# Side-chain swaps in a nanobody against a Bacillus fascin-like domain-containing protein

Target sequence: MYNSLNTYNQSPQDRLEYEHVYRQFKVISIRDDAGKYANAEGGWLFTNRDAVGSWESFTLIPITWESGNKYALRAANNNFVSADYGSGGGLVANRIWIGPQEQFTFQPVNIGGRRKFVIISSNGKYVSADHKKNNQLIADRNAVGPWEQFDIYGL

Starting nanobody, numbered sequentially along its chain: DVQLVESGGGLVQPGGSLRLSCAASGFTFSDVALSWFRQAPGKEREFIGAIRTSDGSTYYAVSEKGRFTISRDNSKNTLYLQMNSLRPEDTAVYYCAALIIQAVGGVLVVFIYWGQGTLVTVSS

Folding the sequences together gives this model.
Amino acid sequence: MYNSLNTYNQSPQDRLEYEHVYRQFKVISIRDDAGKYANAEGGWLFTNRDAVGSWESFTLIPITWESGNKYALRAANNNFVSADYGSGGGLVANRIWIGPQEQFTFQPVNIGGRRKFVIISSNGKYVSADHKKNNQLIADRNAVGPWEQFDIYGL
Amino acid sequence: DVQLVESGGGLVQPGGSLRLSCAASGFTFSDVALSWFRQAPGKEREFIGAIRTSDGSTYYAVSEKGRFTISRDNSKNTLYLQMNSLRPEDTAVYYCAALIIQAVGGVLVVFIYWGQGTLVTVSS
């Protein structure tokens, strides 16, 4: 007995494809404009890795209590990534809980026929791979340039 | 059914201490994130801190540095908040919460469950 409240269980083909792709959880990697992967080793996030290992893999978790398609990112140390507004918006994987600072929007954009993503923190700032600050990921930008455009794999 | 029940609130004089308890049921307690919040009259709910039950690691709001300690007892499915050096501005309803991640239809989804709260009054 299925009703309208559980519609994705009512579509056998969608359910089969859904369970195949998402039977676990989404694990993503994030690559900056210079082709380097974000990592959370040591807590703070930097795009300075050439390959994807555990520290470059983030679990993408949808938020159910907020509107607007918000997500949390969980790093290999089992902490949530936070945009630490008190220190200028640096991204750091040191939170056990999900509050506003741990919620992100991933907005697709098309750049030269390629699908890229813009990452938006809860205060409306764009996440940047700041190449002048040792490739630190910082949620402090008001506009989208090359440093705010990411490849996201695993989606 | 997920349940969180706070206890240990009451009237205490400034400078005093209280330990709040949060009894949890309806989920696997040993590998979750649990937290304490408070809400003073006319104010928004304020995060105090959180604990990961699997390893006991904690994170506190900056404003609560040094006076409050979060702990748990996995054998009793209980979360604790030890509050020391209490001040009148600590008067609030204190809530525990659980952050529970579940697979729903093959998609990982996170839920928050709240207790009903326990009142702490700090007054001469």

All structures and binding effects here are predictions from computer-modelled interfaces, not measurements.

## Trial 1: A97V

Is binding to the target preserved in the A97V variant?

No, predicted binding is greatly reduced. Ala97, in the binder's CDR3 loop, rests against target Trp97. Valine yields no reliable model of the complex, suggesting there is no room for its extra methyl groups.

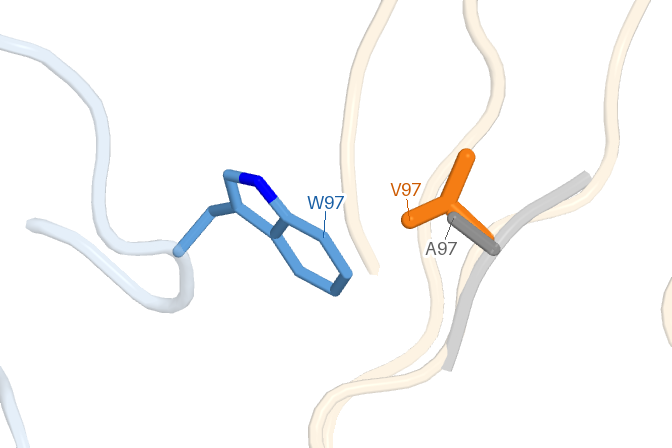
A97V overlaid on the earlier pose beside target Trp97, with the old side chain gray, the new one orange and the target blue. These views use one predicted model apiece and draw its polar contacts as dashes; the text follows the consensus of the predictions, so the two can differ.

## Trial 2: L34M

Should L34M be avoided?

No, it boosts predicted binding and is carried forward. Leucine and methionine at this CDR1 position both only graze target Trp97. The binder shifts, but the contacts do not explain the gain.

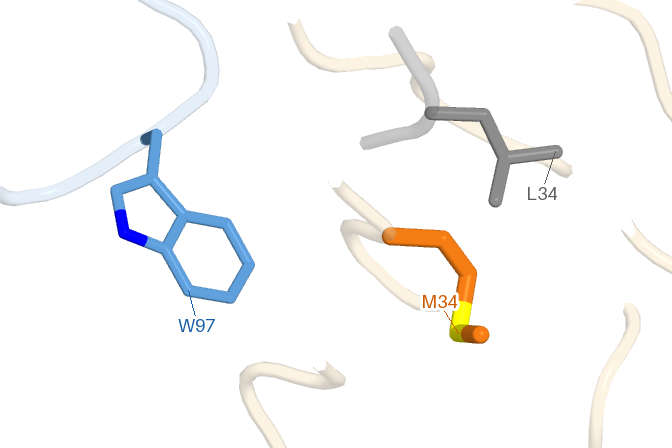
L34M beside target Trp97.

## Trial 3: A33F

Is A33F an upgrade over the best design so far?

No, it's a large predicted downgrade. Ala33 in CDR1 touches target Ile96 and Trp97. Phenylalanine also reaches target Phe80, but the binder moves, so the added bulk probably disturbs a close fit.

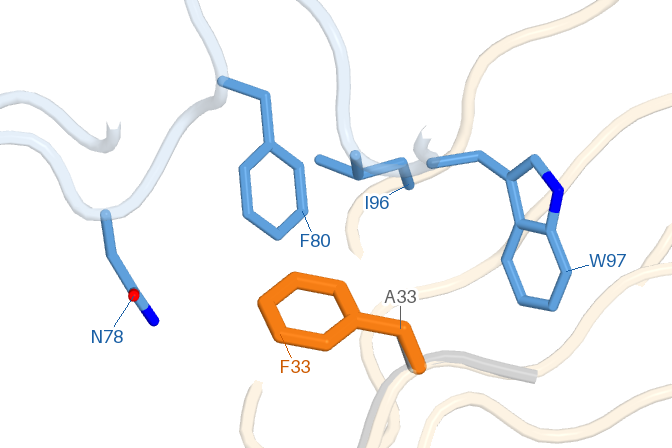
A33F with target Asn78, Phe80, Ile96 and Trp97.

## Trial 4: F111S

Is F111S expected to increase affinity for the target?

Yes, an increase is expected, and the swap is kept alongside L34M. Phe111 in CDR3 only brushes target Thr64 and Trp65, whereas serine hydrogen-bonds to Thr64. Binder Val110 gains a backbone-to-backbone hydrogen bond with that threonine, and binder Leu108 reaches target Arg23 and Gln24. A small polar residue may let the loop settle closer.

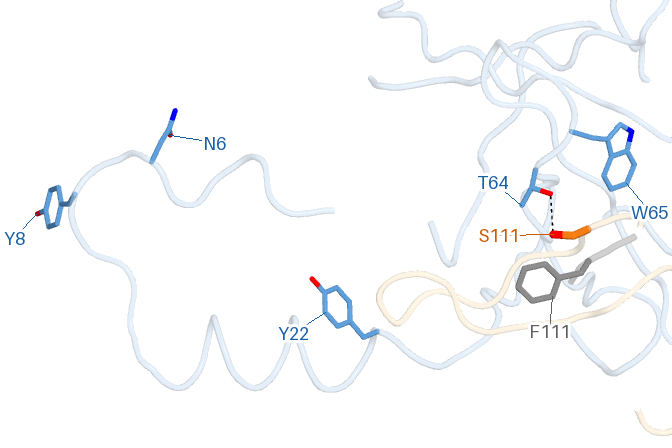
F111S with target residues including Thr64 and Trp65.

## Trial 5: A97V

With L34M and F111S in place, is binding preserved in the A97V variant?

No, computed binding is sharply reduced. Valine keeps alanine's contact with target Trp97, but the binder is displaced. Its Leu99 leaves target Phe80, its Ile101 trades target Phe25 for Phe80, and its Leu108 loses target Arg23. Crowding again seems likely.

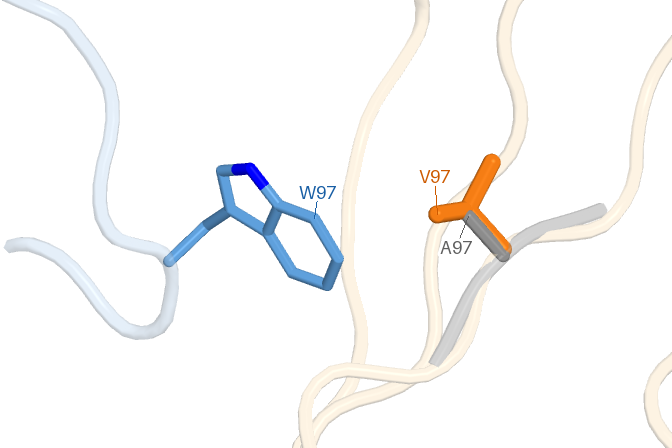
A97V beside target Trp97, with the earlier binder overlaid on the new pose.

## Trial 6: V110N

Should V110N be avoided?

Yes, predicted binding drops steeply. Val110 in CDR3 nestles against target Ile61, Ile63, Trp65 and Ile98, while its backbone pairs with those of target Pro62 and Thr64. Asparagine still hydrogen-bonds to those two and touches target Phe25, but leaves the hydrophobic cluster, which probably suits an amide poorly. The binder shifts, and its Val109 and Ser111 lose their hold on target Thr64.

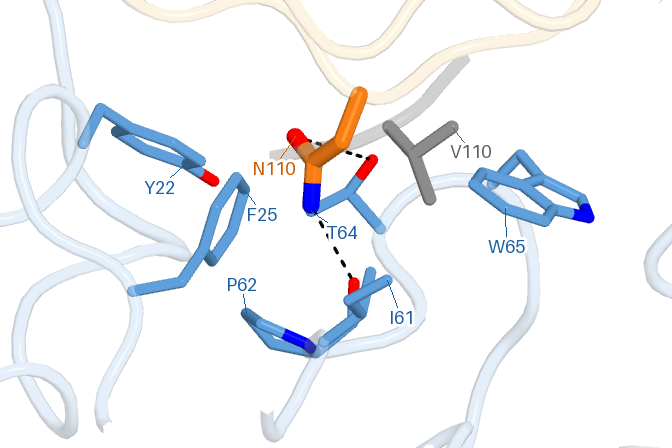
V110N near target Phe25, Ile61, Pro62, Thr64 and Trp65, with the earlier binder overlaid on the new pose.

## Trial 7: V107F

Is V107F an upgrade over the best design so far?

No, it's predicted to be a sideways move, so valine stays. Val107 in CDR3 shares a backbone hydrogen bond with target Tyr22, while phenylalanine makes no lasting contact. This position appears to contribute little.

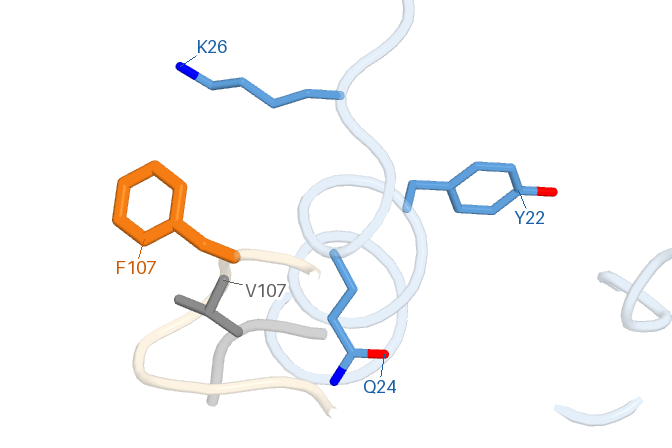
V107F with target Tyr22, Gln24 and Lys26.

## Trial 8: A97S

Is A97S expected to increase affinity?

No, a large decrease is expected. With serine replacing the alanine that meets target Trp97, no convincing complex emerges. Serine is more polar and valine is bulkier, so the site seems to need something both tiny and nonpolar.

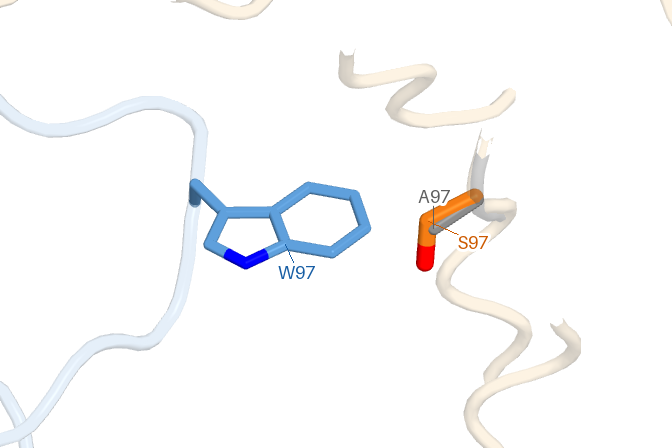
A97S overlaid on the earlier pose beside target Trp97.

## Trial 9: I101S

Is binding preserved in the I101S variant?

No, predicted binding is much weaker. Ile101 in CDR3 leans on target Phe25, and the serine variant cannot be placed with confidence. Serine probably offers the aromatic ring too little nonpolar surface.

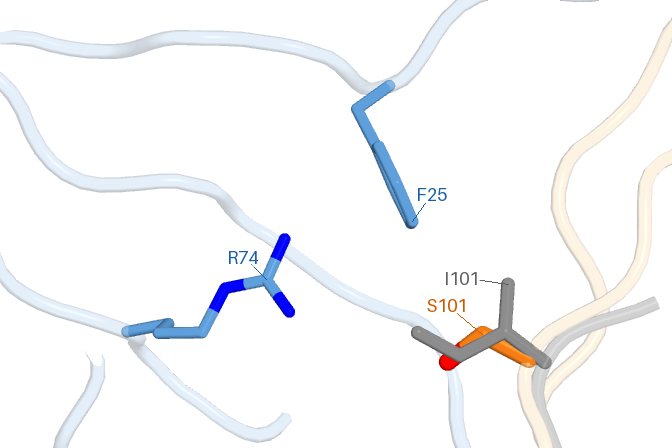
I101S overlaid on the earlier pose with target Phe25 and Arg74.

## Trial 10: A50I

Should A50I be avoided?

Yes, modelled binding drops sharply. Ala50 in CDR2 lies against target Ile96 and Trp97, and isoleucine leaves the binding arrangement uncertain. Although hydrophobic like this patch, it is probably too large for the gap.

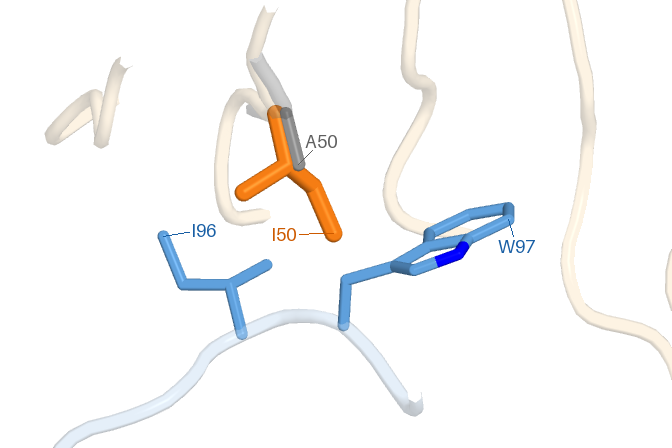
A50I overlaid on the earlier pose with target Ile96 and Trp97.

## Trial 11: L99I

Is L99I an upgrade over the best design so far?

No, predicted binding is about the same, and leucine stays. Both isomers at this CDR3 position touch target Trp65, Phe80, Trp97 and Ile98. This hydrophobic patch apparently tolerates different branching at the same size.

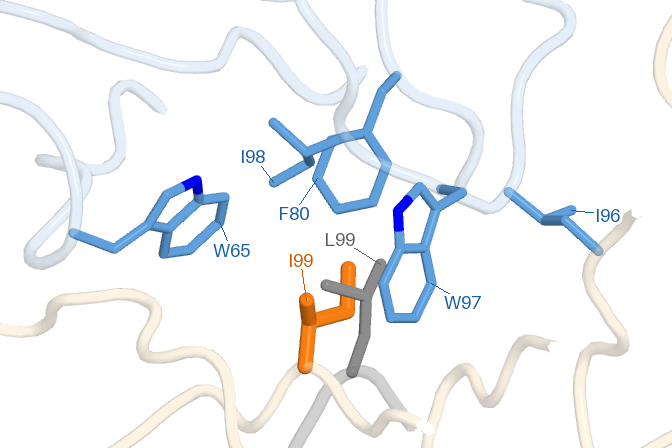
L99I among target Trp65, Phe80, Ile96, Trp97 and Ile98.

## Trial 12: V109E

Is V109E expected to increase affinity?

No, a steep decrease is expected. Val109 in CDR3 contacts target Pro62 and Thr64, while glutamate keeps only Thr64. Binder Ile101 also loses target Phe25, and binder Leu108 loses target Arg23 and Gln24. A charge beside the nonpolar proline ring may unsettle the loop.

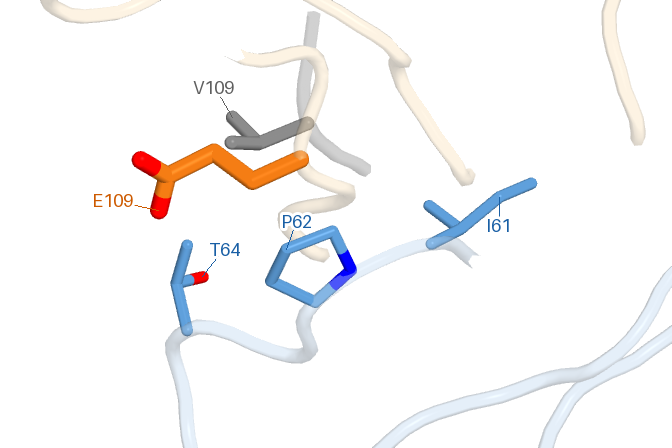
V109E with target Ile61, Pro62 and Thr64.

## Trial 13: L99F

Is binding preserved in the L99F variant?

No, computed binding falls a long way. Binder Leu99 sits among target Trp65, Phe80, Trp97 and Ile98, but phenylalanine gives no dependable complex. Since isoleucine is tolerated, the likely problem is the ring's size and rigidity.

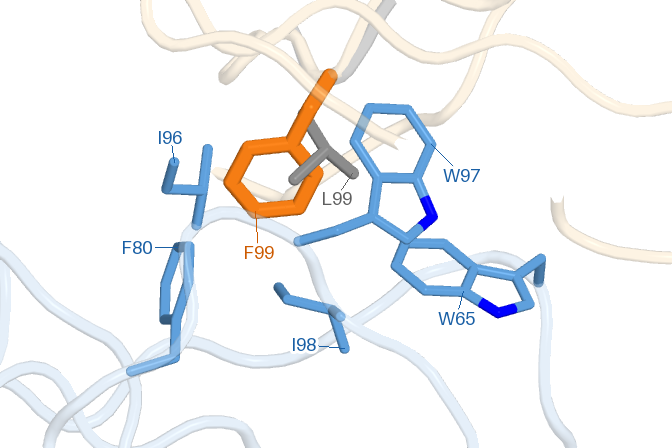
L99F overlaid on the earlier pose among target Trp65, Phe80, Ile96, Trp97 and Ile98.

## Trial 14: V109W

Should V109W be avoided?

Yes, predicted binding drops. Tryptophan gives up valine's contacts with target Pro62 and Thr64 and meets target Glu19 instead. The binder shifts, and its Leu108 loses target Arg23. Together with V109E, this suggests a preference for a compact, uncharged side chain.

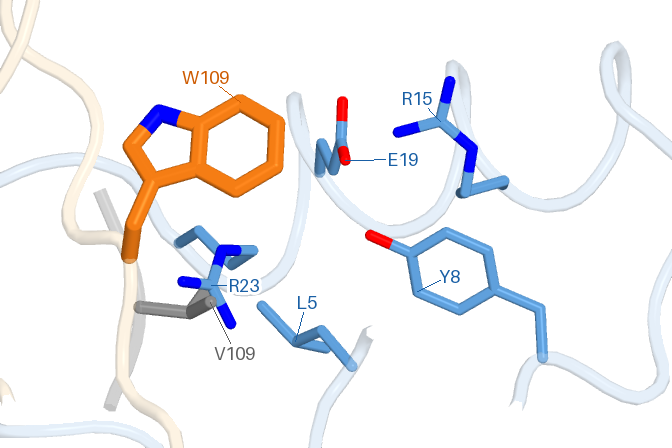
V109W near target residues including Glu19 and Arg23, with the earlier binder overlaid on the new pose.

## Trial 15: R52I

Is R52I an upgrade over the best design so far?

No, it's a major predicted downgrade. Arg52 in CDR2 hydrogen-bonds to target Asn79 and the backbone of target Asn78, and touches target Ile96. The variant has no trustworthy bound model, plausibly because isoleucine's shorter, nonpolar side chain cannot supply those bonds.

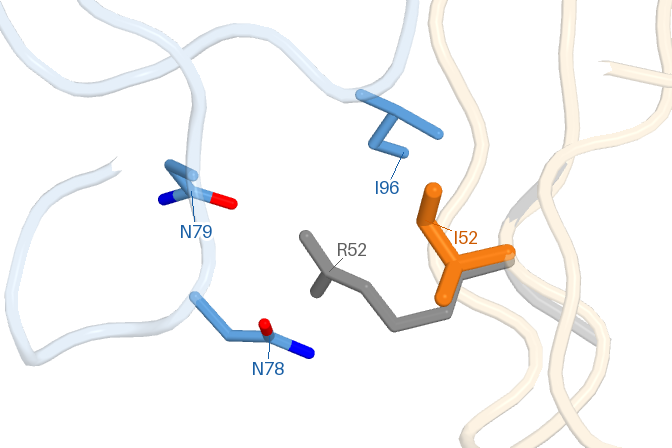
R52I overlaid on the earlier pose with target Asn78, Asn79 and Ile96.

## Trial 16: I101T

Is I101T expected to increase affinity?

Yes, an increase is expected, and the swap is kept. Threonine contacts target Phe25 as isoleucine does. Both have a branch bearing a methyl group, which serine lacks and which may sustain that contact. The contacts do not show why threonine does better than isoleucine.

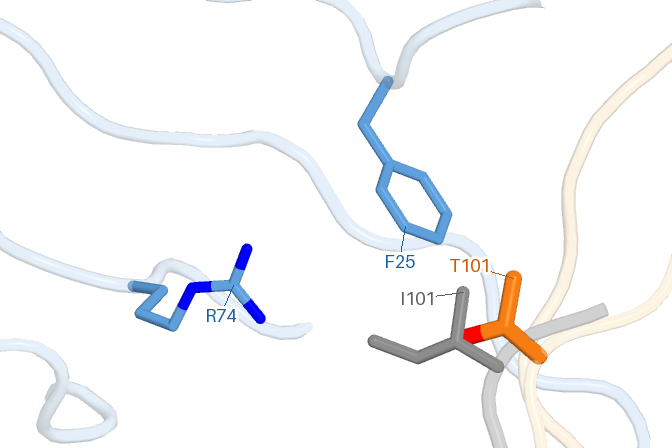
I101T with target Phe25 and Arg74.

## Which design ranks highest?

The best design combines L34M, F111S and I101T. It is predicted to bind far better than the start, with a confidently modelled interface.

Its sequence: DVQLVESGGGLVQPGGSLRLSCAASGFTFSDVAMSWFRQAPGKEREFIGAIRTSDGSTYYAVSEKGRFTISRDNSKNTLYLQMNSLRPEDTAVYYCAALITQAVGGVLVVSIYWGQGTLVTVSS

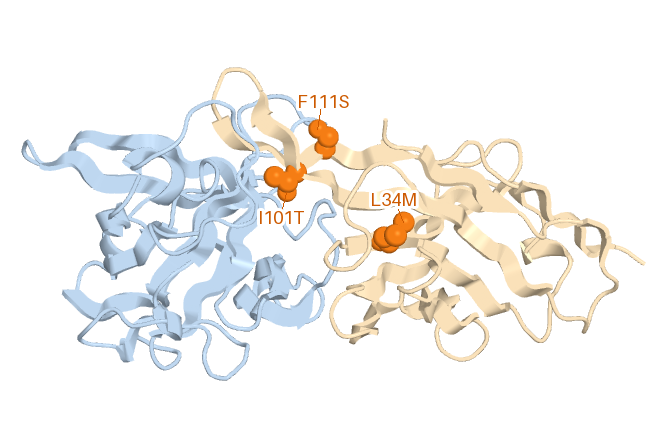
The final complex, with the target pale blue, the binder pale orange and the side chains changed by L34M, F111S and I101T as orange spheres.

## What does this target want from a binder?

The predictions favor a close fit around target Trp97, supplied by binder Ala33, Ser35, Phe37, Phe47, Ala50, Ala97, Leu99 and Ile112. Among these, they favor alanine at 33, 50 and 97, and leucine or isoleucine at 99. Nearby, binder Arg52 hydrogen-bonds to target Asn78 and Asn79. Binder Tyr59 bonds to target Arg95, though no trial tests it.

Along CDR3, they favor compact valines at 109 and 110 against the target stretch from Ile61 to Thr64, serine at 111 to bond with target Thr64, and threonine at 101 against target Phe25. Methionine is preferred to leucine at binder position 34, for unclear reasons.

In the binder, the predictions argue against extra bulk at 33, 50, 97, 99 and 109, serine at 97 or 101, glutamate at 109, asparagine at 110, and trading Arg52's hydrogen bonds for a nonpolar side chain.